Researcher: The target is a Plasmodium RESA N-terminal domain-containing protein from Helicobacter pylori.

Its sequence is: MNRVINLFKKSIDKVFDRVSAFTLEKYKEENDDEENDEENYREFEEIKKMVLYFRDCWMFVVEQLDGKSSQTELQKYKGFVSRNNELLQSEFSMKNLLTLRQFKDTYREWYSKLRQLNEAKEVVSELRDYWLQELPPSAKDLISYCSTLLKLDYSLENLQKLRRFKDNFKKDYQKCKRSR

The starting design is a 68-residue minibinder: MSADEAGLSPENRAARRAMIRELRRQARRDLRYVRRNPSLSPAEREFYLRAVRNAIALLIEFVRDKFR

The two are predicted to dock like this:
């Protein structure tokens, strides 16, 4: 089973554990200030971006499981795709905003970690693509370091270090090219 | 070589050492290949030596953070 699939399955189990908390938090948030309708609309649209992101993640899990898993497990993830589509189609209202806030609270930590991981993958992929384009075939072992970097976990500090490494590599390569 | 080593379990210290040892072994092979490659110009050789050293230093730093 793919590590990505297992990660999203754990997220689904966490959601089931939190279903009973929705009603209490829903009551608490229904008293939000109506005088900030423009800010509330912006928040509504921002949370929909998060809903869309997770819908696409669930669609990816469905694609990976198709033909490889039980019908019951496949229908579970298809159900999450359908639920997120319903959230995306909802019209702006305070009731619907409270529902989206519950979604956001359920997935906030996951979303932050996945965004950090995707950013690290983008930086490492840019570095790998630059190496593949600019280095002779005899430098194949440098490409293997990119594969190792993609397997590691990243903090914000380590993402900044990775960016500096990429920038310094590009600068040093340009100096090497000019010396020829 | 810090307080981080004092706070790790024996299993995590062993895993960290093993990963760093393997990375250093691979880096030594890569550096040897670059030094001995007659097809590289002096500028290319210096660039690749620096690239390998910097990549391995970064990887070791990230492995240490993984096992904190």
């Amino acid at each position: 089973m793919n590590r990505v699939i297992n990660l999203f399955k754990k997220s689904i189990d966490k959601v089931f554990d939190r279903v009973s908390a929705f009603t209490l938090e829903k009551y608490k948030e229904e008293n939000d200030d109506e005088e900030n309708d423009e800010e509330n609309y912006r928040e509504f649209e921002e949370i929909k971006k998060m809903v869309l992101y997770f819908r696409d993640c669930w669609m990816f899990v469905v694609e990976q499981l198709d033909g490889k898993s039980s019908q019951t497990e496949l229908q579970k993830y298809k159900g999450f795709v359908s639920r997120n589509n319903e959230l995306l189609q909802s019209e702006f209202s305070m009731k619907n905003l409270l529902t989206l806030r519950q979604f956001k609270d359920t997935y906030r930590e996951w979303y932050s970690k996945l965004r950090q991981l995707n950013e690290a993958k983008e930086v490492v992929s840019e570095l790998r693509d630059y190496w593949l384009q600019e280095l002779p075939p005899s430098a194949k072992d440098l490409i293997s370091y990119c594969s190792t970097l993609l397997k590691l976990d990243y903090s914000l500090e380590n993402l900044q270090k990775l960016r500096r490494f990429k920038d310094n590599f590009k600068k040093d390569y340009q100096k090497c090219k000019r010396s020829r | 070589m810090s307080a981080d080593e004092a706070g790790l379990s024996p299993e995590n210290r062993a895993a960290r050492r093993a990963m760093i040892r393997e990375l250093r072994r691979q880096a030594r092979r890569d550096l040897r290949y670059v030094r001995r490659n007659p097809s590289l110009s002096p500028a290319e050789r210096e660039f690749y030596l620096r690239a390998v050293r910097n990549a391995i230093a970064l990887l070791i730093e990230f492995v240490r953070d993984k096992f904190r």

What is the site like?

Modeller: It is mostly helical, lies between target residues Y130 and R180, and mixes aromatic, aliphatic and charged side chains. Any residue numbered above 68 belongs to the target. All structures and effects on binding here are computed predictions, not laboratory measurements.

Researcher: What happens with F47→I/I56→W, both in the binder's third helix?

Modeller: The starting design has no reliable placement on the target, so neither old residue has known partners. Computed binding goes down. The mutant cannot be placed reliably either, so contacts offer no explanation.

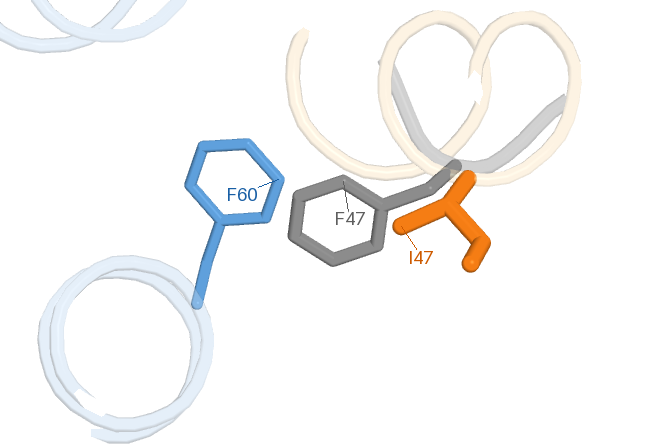
F47→I near target F60, with the old binder overlaid on the mutant's pose, the old side chain gray, the new one orange and the target blue. Each close-up shows one of several predicted models, with close polar atoms joined by dashes; the text follows the consensus of the predictions, so the two can differ.

Researcher: And Y33→F/F47→P, in the second and third helices?

Modeller: Again the old contacts are unknown. This mutant comes out behind the start in the prediction, and its position stays uncertain. Proline tends to disrupt helices, which may contribute.

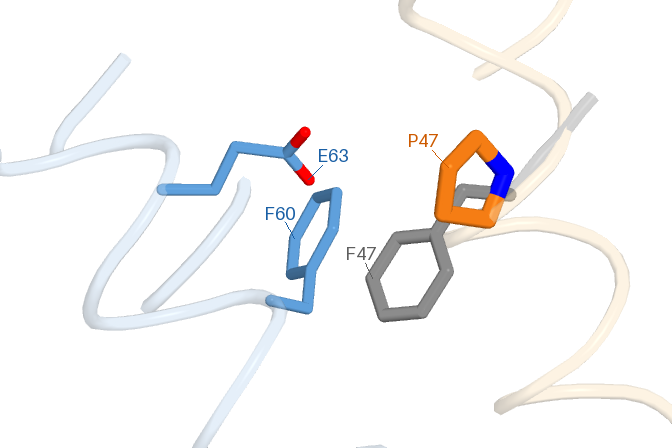
F47→P near target F60 and E63, with the old binder overlaid on the mutant's pose.

Researcher: What about L40→Y/Y48→W?

Modeller: L40 sits in the loop before the third helix and Y48 within that helix, neither with assignable contacts. Computed binding goes up, making this the current lead. The binder now has a defined position, with W48 nestled against target W131, E134, L135 and F169, while Y40 only grazes P136. The broad indole ring probably anchors it on that largely hydrophobic patch, though the two substitutions are not separated.

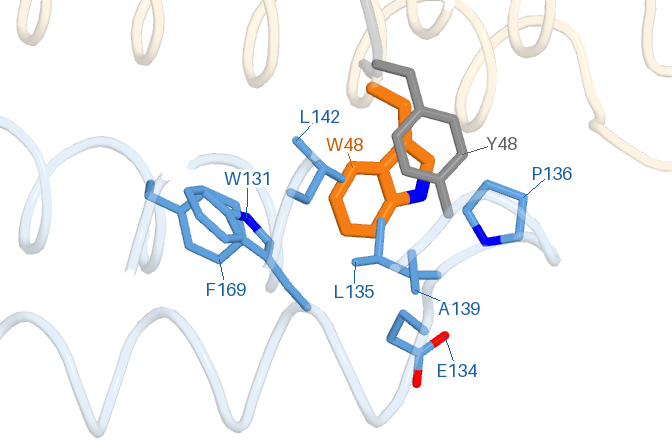
Y48→W among target W131, E134, L135 and F169.

Researcher: On that lead, what does Y33→I/A51→M do?

Modeller: Y33 rests on target P136, and A51, in the third helix, on F169. The prediction puts the mutant behind. I33 meets S138 and A139 instead, M51 still meets F169, and binder L58 loses target L162. Giving up the ring against proline, or adding bulk at 51, may shift the helices.

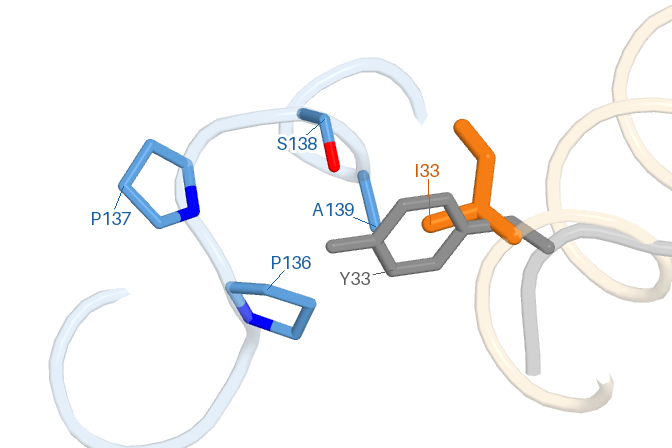
Y33→I beside target P136, P137, S138 and A139.

Researcher: How does L59→Y/D65→Q fare?

Modeller: Both are in the third helix, where L59 lies against target Y145, T148 and L149 and D65 hydrogen-bonds to N158. Computed binding goes down sharply, and the binder no longer has a dependable position. Tyrosine may be too bulky for the leucine's space, but glutamine could share the blame.

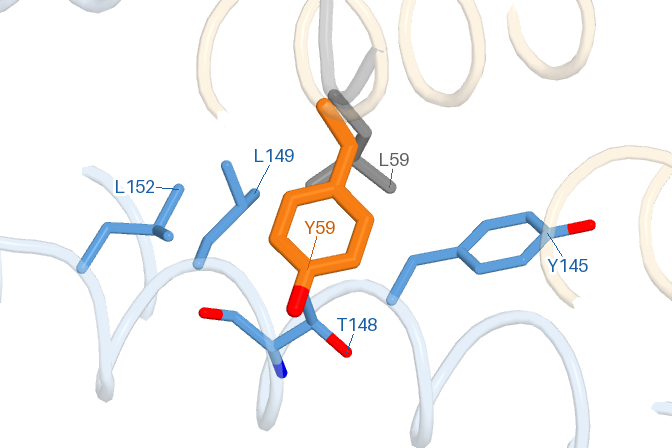
L59→Y overlaid on the lead's pose, near target Y145, T148, L149 and L152.

Researcher: And N37→K/D65→S?

Modeller: N37, in the loop after the second helix, brushes target P136, while D65 has its bond to N158. This pair comes out ahead in the prediction and joins the current lead. S65 keeps the hydrogen bond, and K37 lightly contacts E134. A positive charge near that glutamate may help, though such modest contact changes explain little.

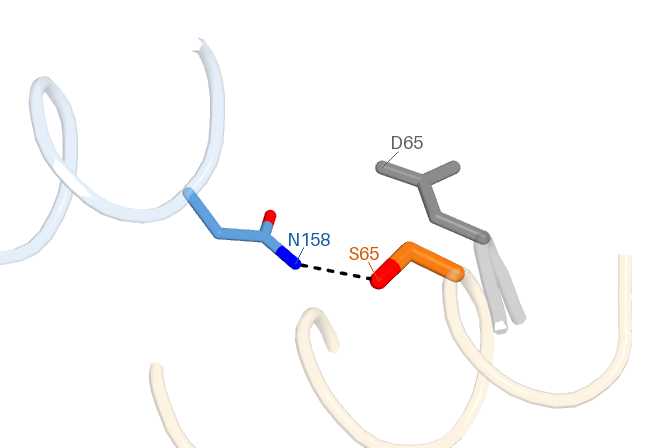
D65→S beside target N158.

Researcher: What follows from W48→N/A51→Y?

Modeller: W48 covers target W131, E134, L135 and F169, and A51 also meets F169. Computed binding goes far down, with no trustworthy arrangement left to inspect. Asparagine probably leaves the hydrophobic patch uncovered, and tyrosine may crowd a spot that suits alanine.

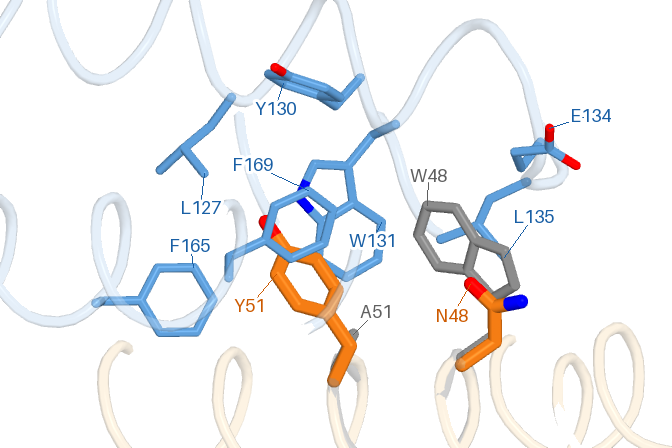
W48→N/A51→Y overlaid on the lead's pose, near target W131, L135, F165 and F169.

Researcher: Suppose the pair is D30→I/W48→N.

Modeller: D30, in the second helix, hydrogen-bonds to target S138 and the backbone of A139, and also leans on A139. W48 occupies its patch around W131. The mutant falls far behind in the prediction and cannot be placed with confidence. Losing tryptophan is the suspect shared with the previous mutant, while isoleucine's own effect cannot be read here.

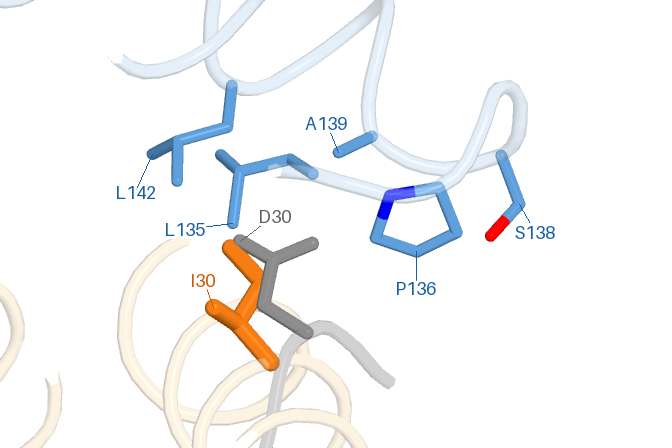
D30→I near target L135, P136, S138, A139 and L142.

Researcher: What about F47→I/L59→F?

Modeller: In the current lead, F47 sits against target F169, D172, Y173 and C176, and L59 against L142, Y145 and C146. Computed binding goes down steeply, and the new contacts are uncertain. Isoleucine may not replace a flat ring among aromatic neighbours, while a rigid ring at 59 may fit poorly.

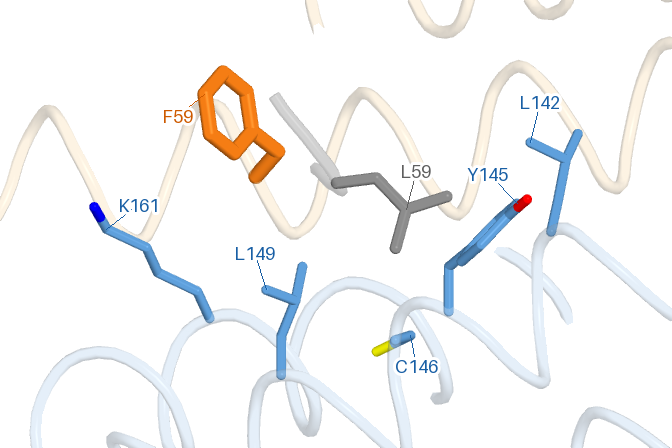
L59→F overlaid on the lead's pose, near target L142, Y145, C146 and L149.

Researcher: And E44→Y/W48→M?

Modeller: E44, early in the third helix, contacts target C176 and forms a salt bridge with R180. W48 lies on W131, E134, L135 and F169. The prediction leaves this mutant far behind, without a settled position. Tyrosine lacks the charge for that bridge and methionine lacks the broad ring, so either loss could matter.

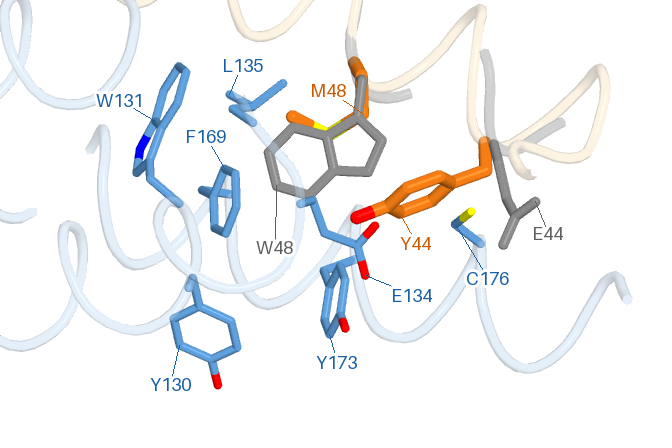
E44→Y/W48→M overlaid on the lead's pose, near target W131, L135, F169, Y173 and C176.

Researcher: How about M19→W/D30→I, both in the second helix?

Modeller: M19 has no consistent partner, and D30 hydrogen-bonds to target S138 and A139. Computed binding goes up, and both substitutions enter the current lead. W19 reaches Y145 and L149, while I30 trades the hydrogen bonds for nonpolar contact with L135, A139 and L142. Elsewhere, binder K37 gains a hydrogen bond to the E134 backbone, and binder K66 meets L152. Greater hydrophobic burial is the likely reason, though neither substitution can claim it alone. The result also suggests that W48→N was the trouble in D30→I/W48→N.

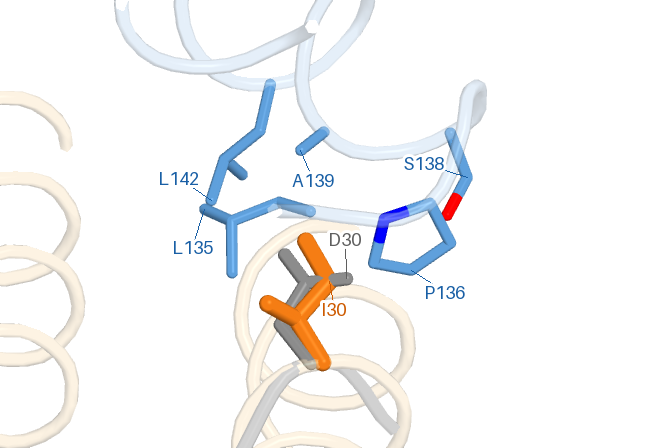
D30→I with target L135, P136, S138, A139 and L142 around it.

Researcher: From there, what does F47→I/L59→E do?

Modeller: F47 still lies along target F169, D172, Y173 and C176, and L59 along L142, Y145 and C146. Computed binding goes down by a wide margin, leaving no reliable placement. Burying a charge at 59 would probably be costly, and the ring at 47 is missing too.

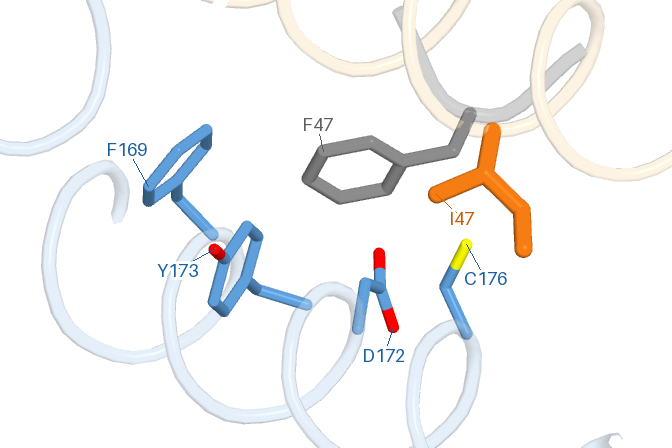
F47→I overlaid on the lead's pose, near target F169, D172, Y173 and C176.

Researcher: And A43→L/L59→Y?

Modeller: A43, near the start of the third helix, skims target C176 and S179, and L59 has the same partners as before. This mutant comes out far behind in the prediction. L43 remains marginal. Y59 contacts L142, C146 and L149 but not Y145, and binder Q26 loses its hydrogen bond to Y145. The larger ring plausibly disturbs the fit around that target tyrosine.

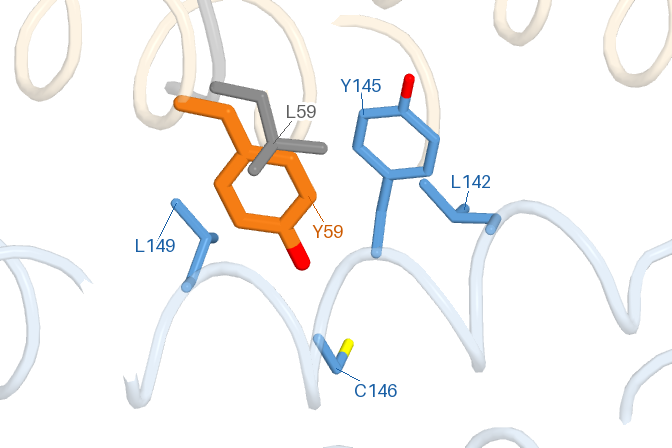
L59→Y among target L142, Y145, C146 and L149.

Researcher: What happens with Y40→L/L59→A?

Modeller: Y40 now hydrogen-bonds to the backbone of target E134, and L59 fills the space by L142, Y145 and C146. Computed binding goes down. L40 only brushes E134 and A59 scarcely reaches C146 and L149, although binder E61 gains contact with K161. An underfilled space at 59 and the missing hydrogen bond could both contribute.

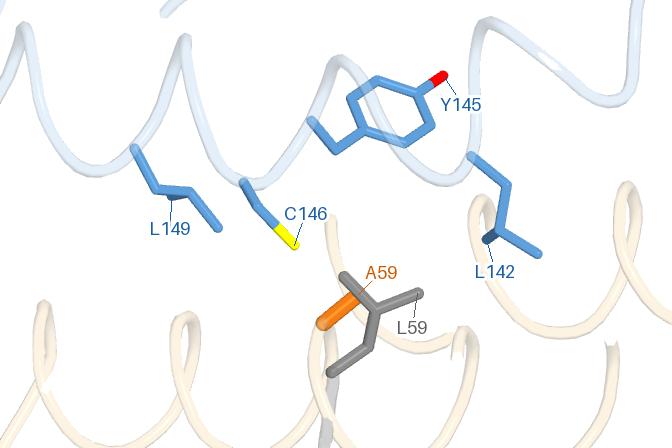
L59→A among target L142, Y145, C146 and L149.

Researcher: What about Y40→H/L58→V?

Modeller: Y40 has that backbone bond, and L58, in the third helix, touches target K161, L162 and F165. The mutant comes out about level in the prediction, so the current lead stays. H40 hydrogen-bonds to E134, while V58 retains only F165. Binder Q26 gains packing against Y145, and binder I30 loses L135. The gains and losses may roughly cancel.

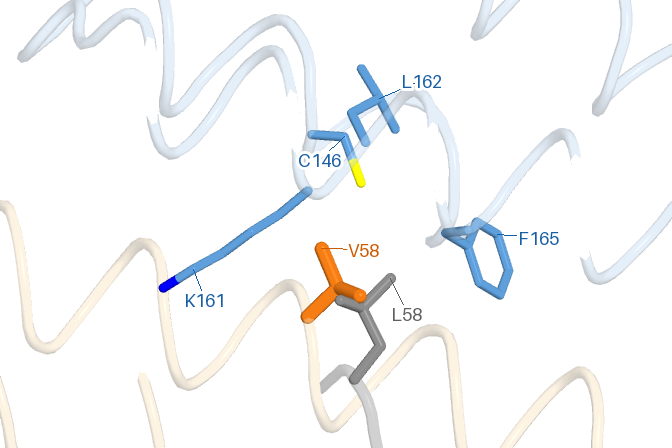
L58→V near target C146, K161, L162 and F165.

Researcher: How does Y33→M/R68→Y compare?

Modeller: Y33 rests on target P136, and R68, at the binder's tail, has no lasting contact. The prediction places this mutant behind. M33 still meets P136 and Y68 finds no steady partner, but binder I30 loses L135 and binder K37 loses its salt bridge to E134. Tyrosine at 33 may help position those neighbours, though an effect of removing the tail's charge cannot be excluded.

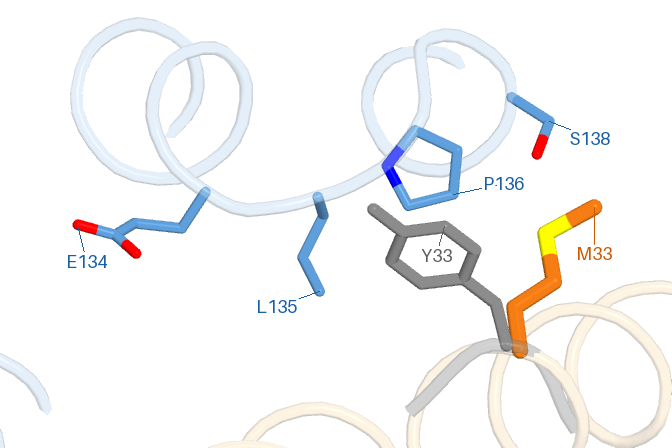
Y33→M beside target E134, L135, P136 and S138.

Researcher: And K37→R/F62→I?

Modeller: K37 holds target E134 through a salt bridge and a backbone hydrogen bond. F62, in the third helix, lies against C146, L149, L150 and N158. Computed binding goes down. R37 preserves both interactions and binder Y33 gains L135, but I62 reaches only L149 and N158. The smaller side chain at 62 seems the likelier cause.

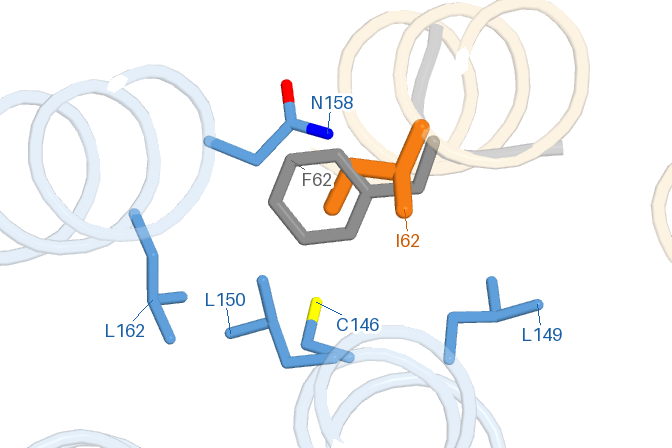
F62→I among target C146, L149, L150, N158 and L162.

Researcher: Which design ranks highest overall?

Modeller: The current lead, carrying M19→W/D30→I/N37→K/L40→Y/Y48→W/D65→S. It comes out far ahead of the start in the prediction, with a confidently modelled interface.

Its sequence is: MSADEAGLSPENRAARRAWIRELRRQARRILRYVRRKPSYSPAEREFWLRAVRNAIALLIEFVRSKFR

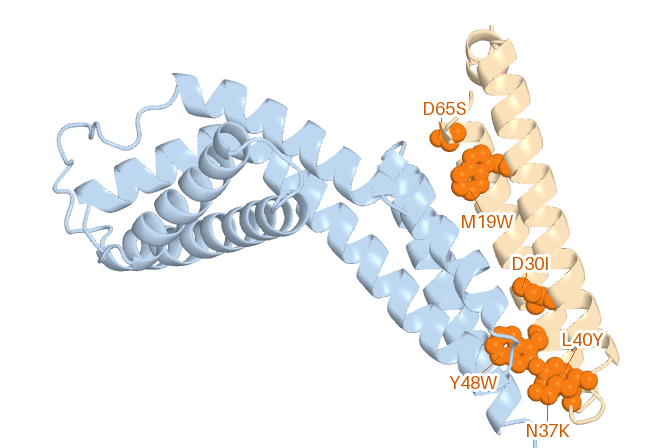
The whole final complex, with the target pale blue, the binder pale orange and the side chains that differ from the start as orange spheres.

Researcher: What does this target want from a binder?

Modeller: The predictions favor a hydrophobic face built mainly on the binder's third helix. That means tryptophan at 48 against target W131, L135 and F169, phenylalanine at 47 against F169 and Y173, a small residue at 51, leucine at 59 by L142, Y145 and C146, and phenylalanine at 62 reaching C146 and L150. The second helix widens this face with W19, I30 and Y33.

Around it they favor polar partners: a positive charge at 37 and a hydrogen-bonding side chain at 40 for target E134, glutamate at 44 for K177 and R180, and serine at 65 for N158.

Because substitutions come in pairs, each single preference is an inference. With that limit, the predictions argue most strongly against replacing the tryptophan at 48 with a smaller side chain, or putting a ring or a negative charge at 59. They also lean against shrinking 59, enlarging 51, and removing the rings at 33, 47 or 62.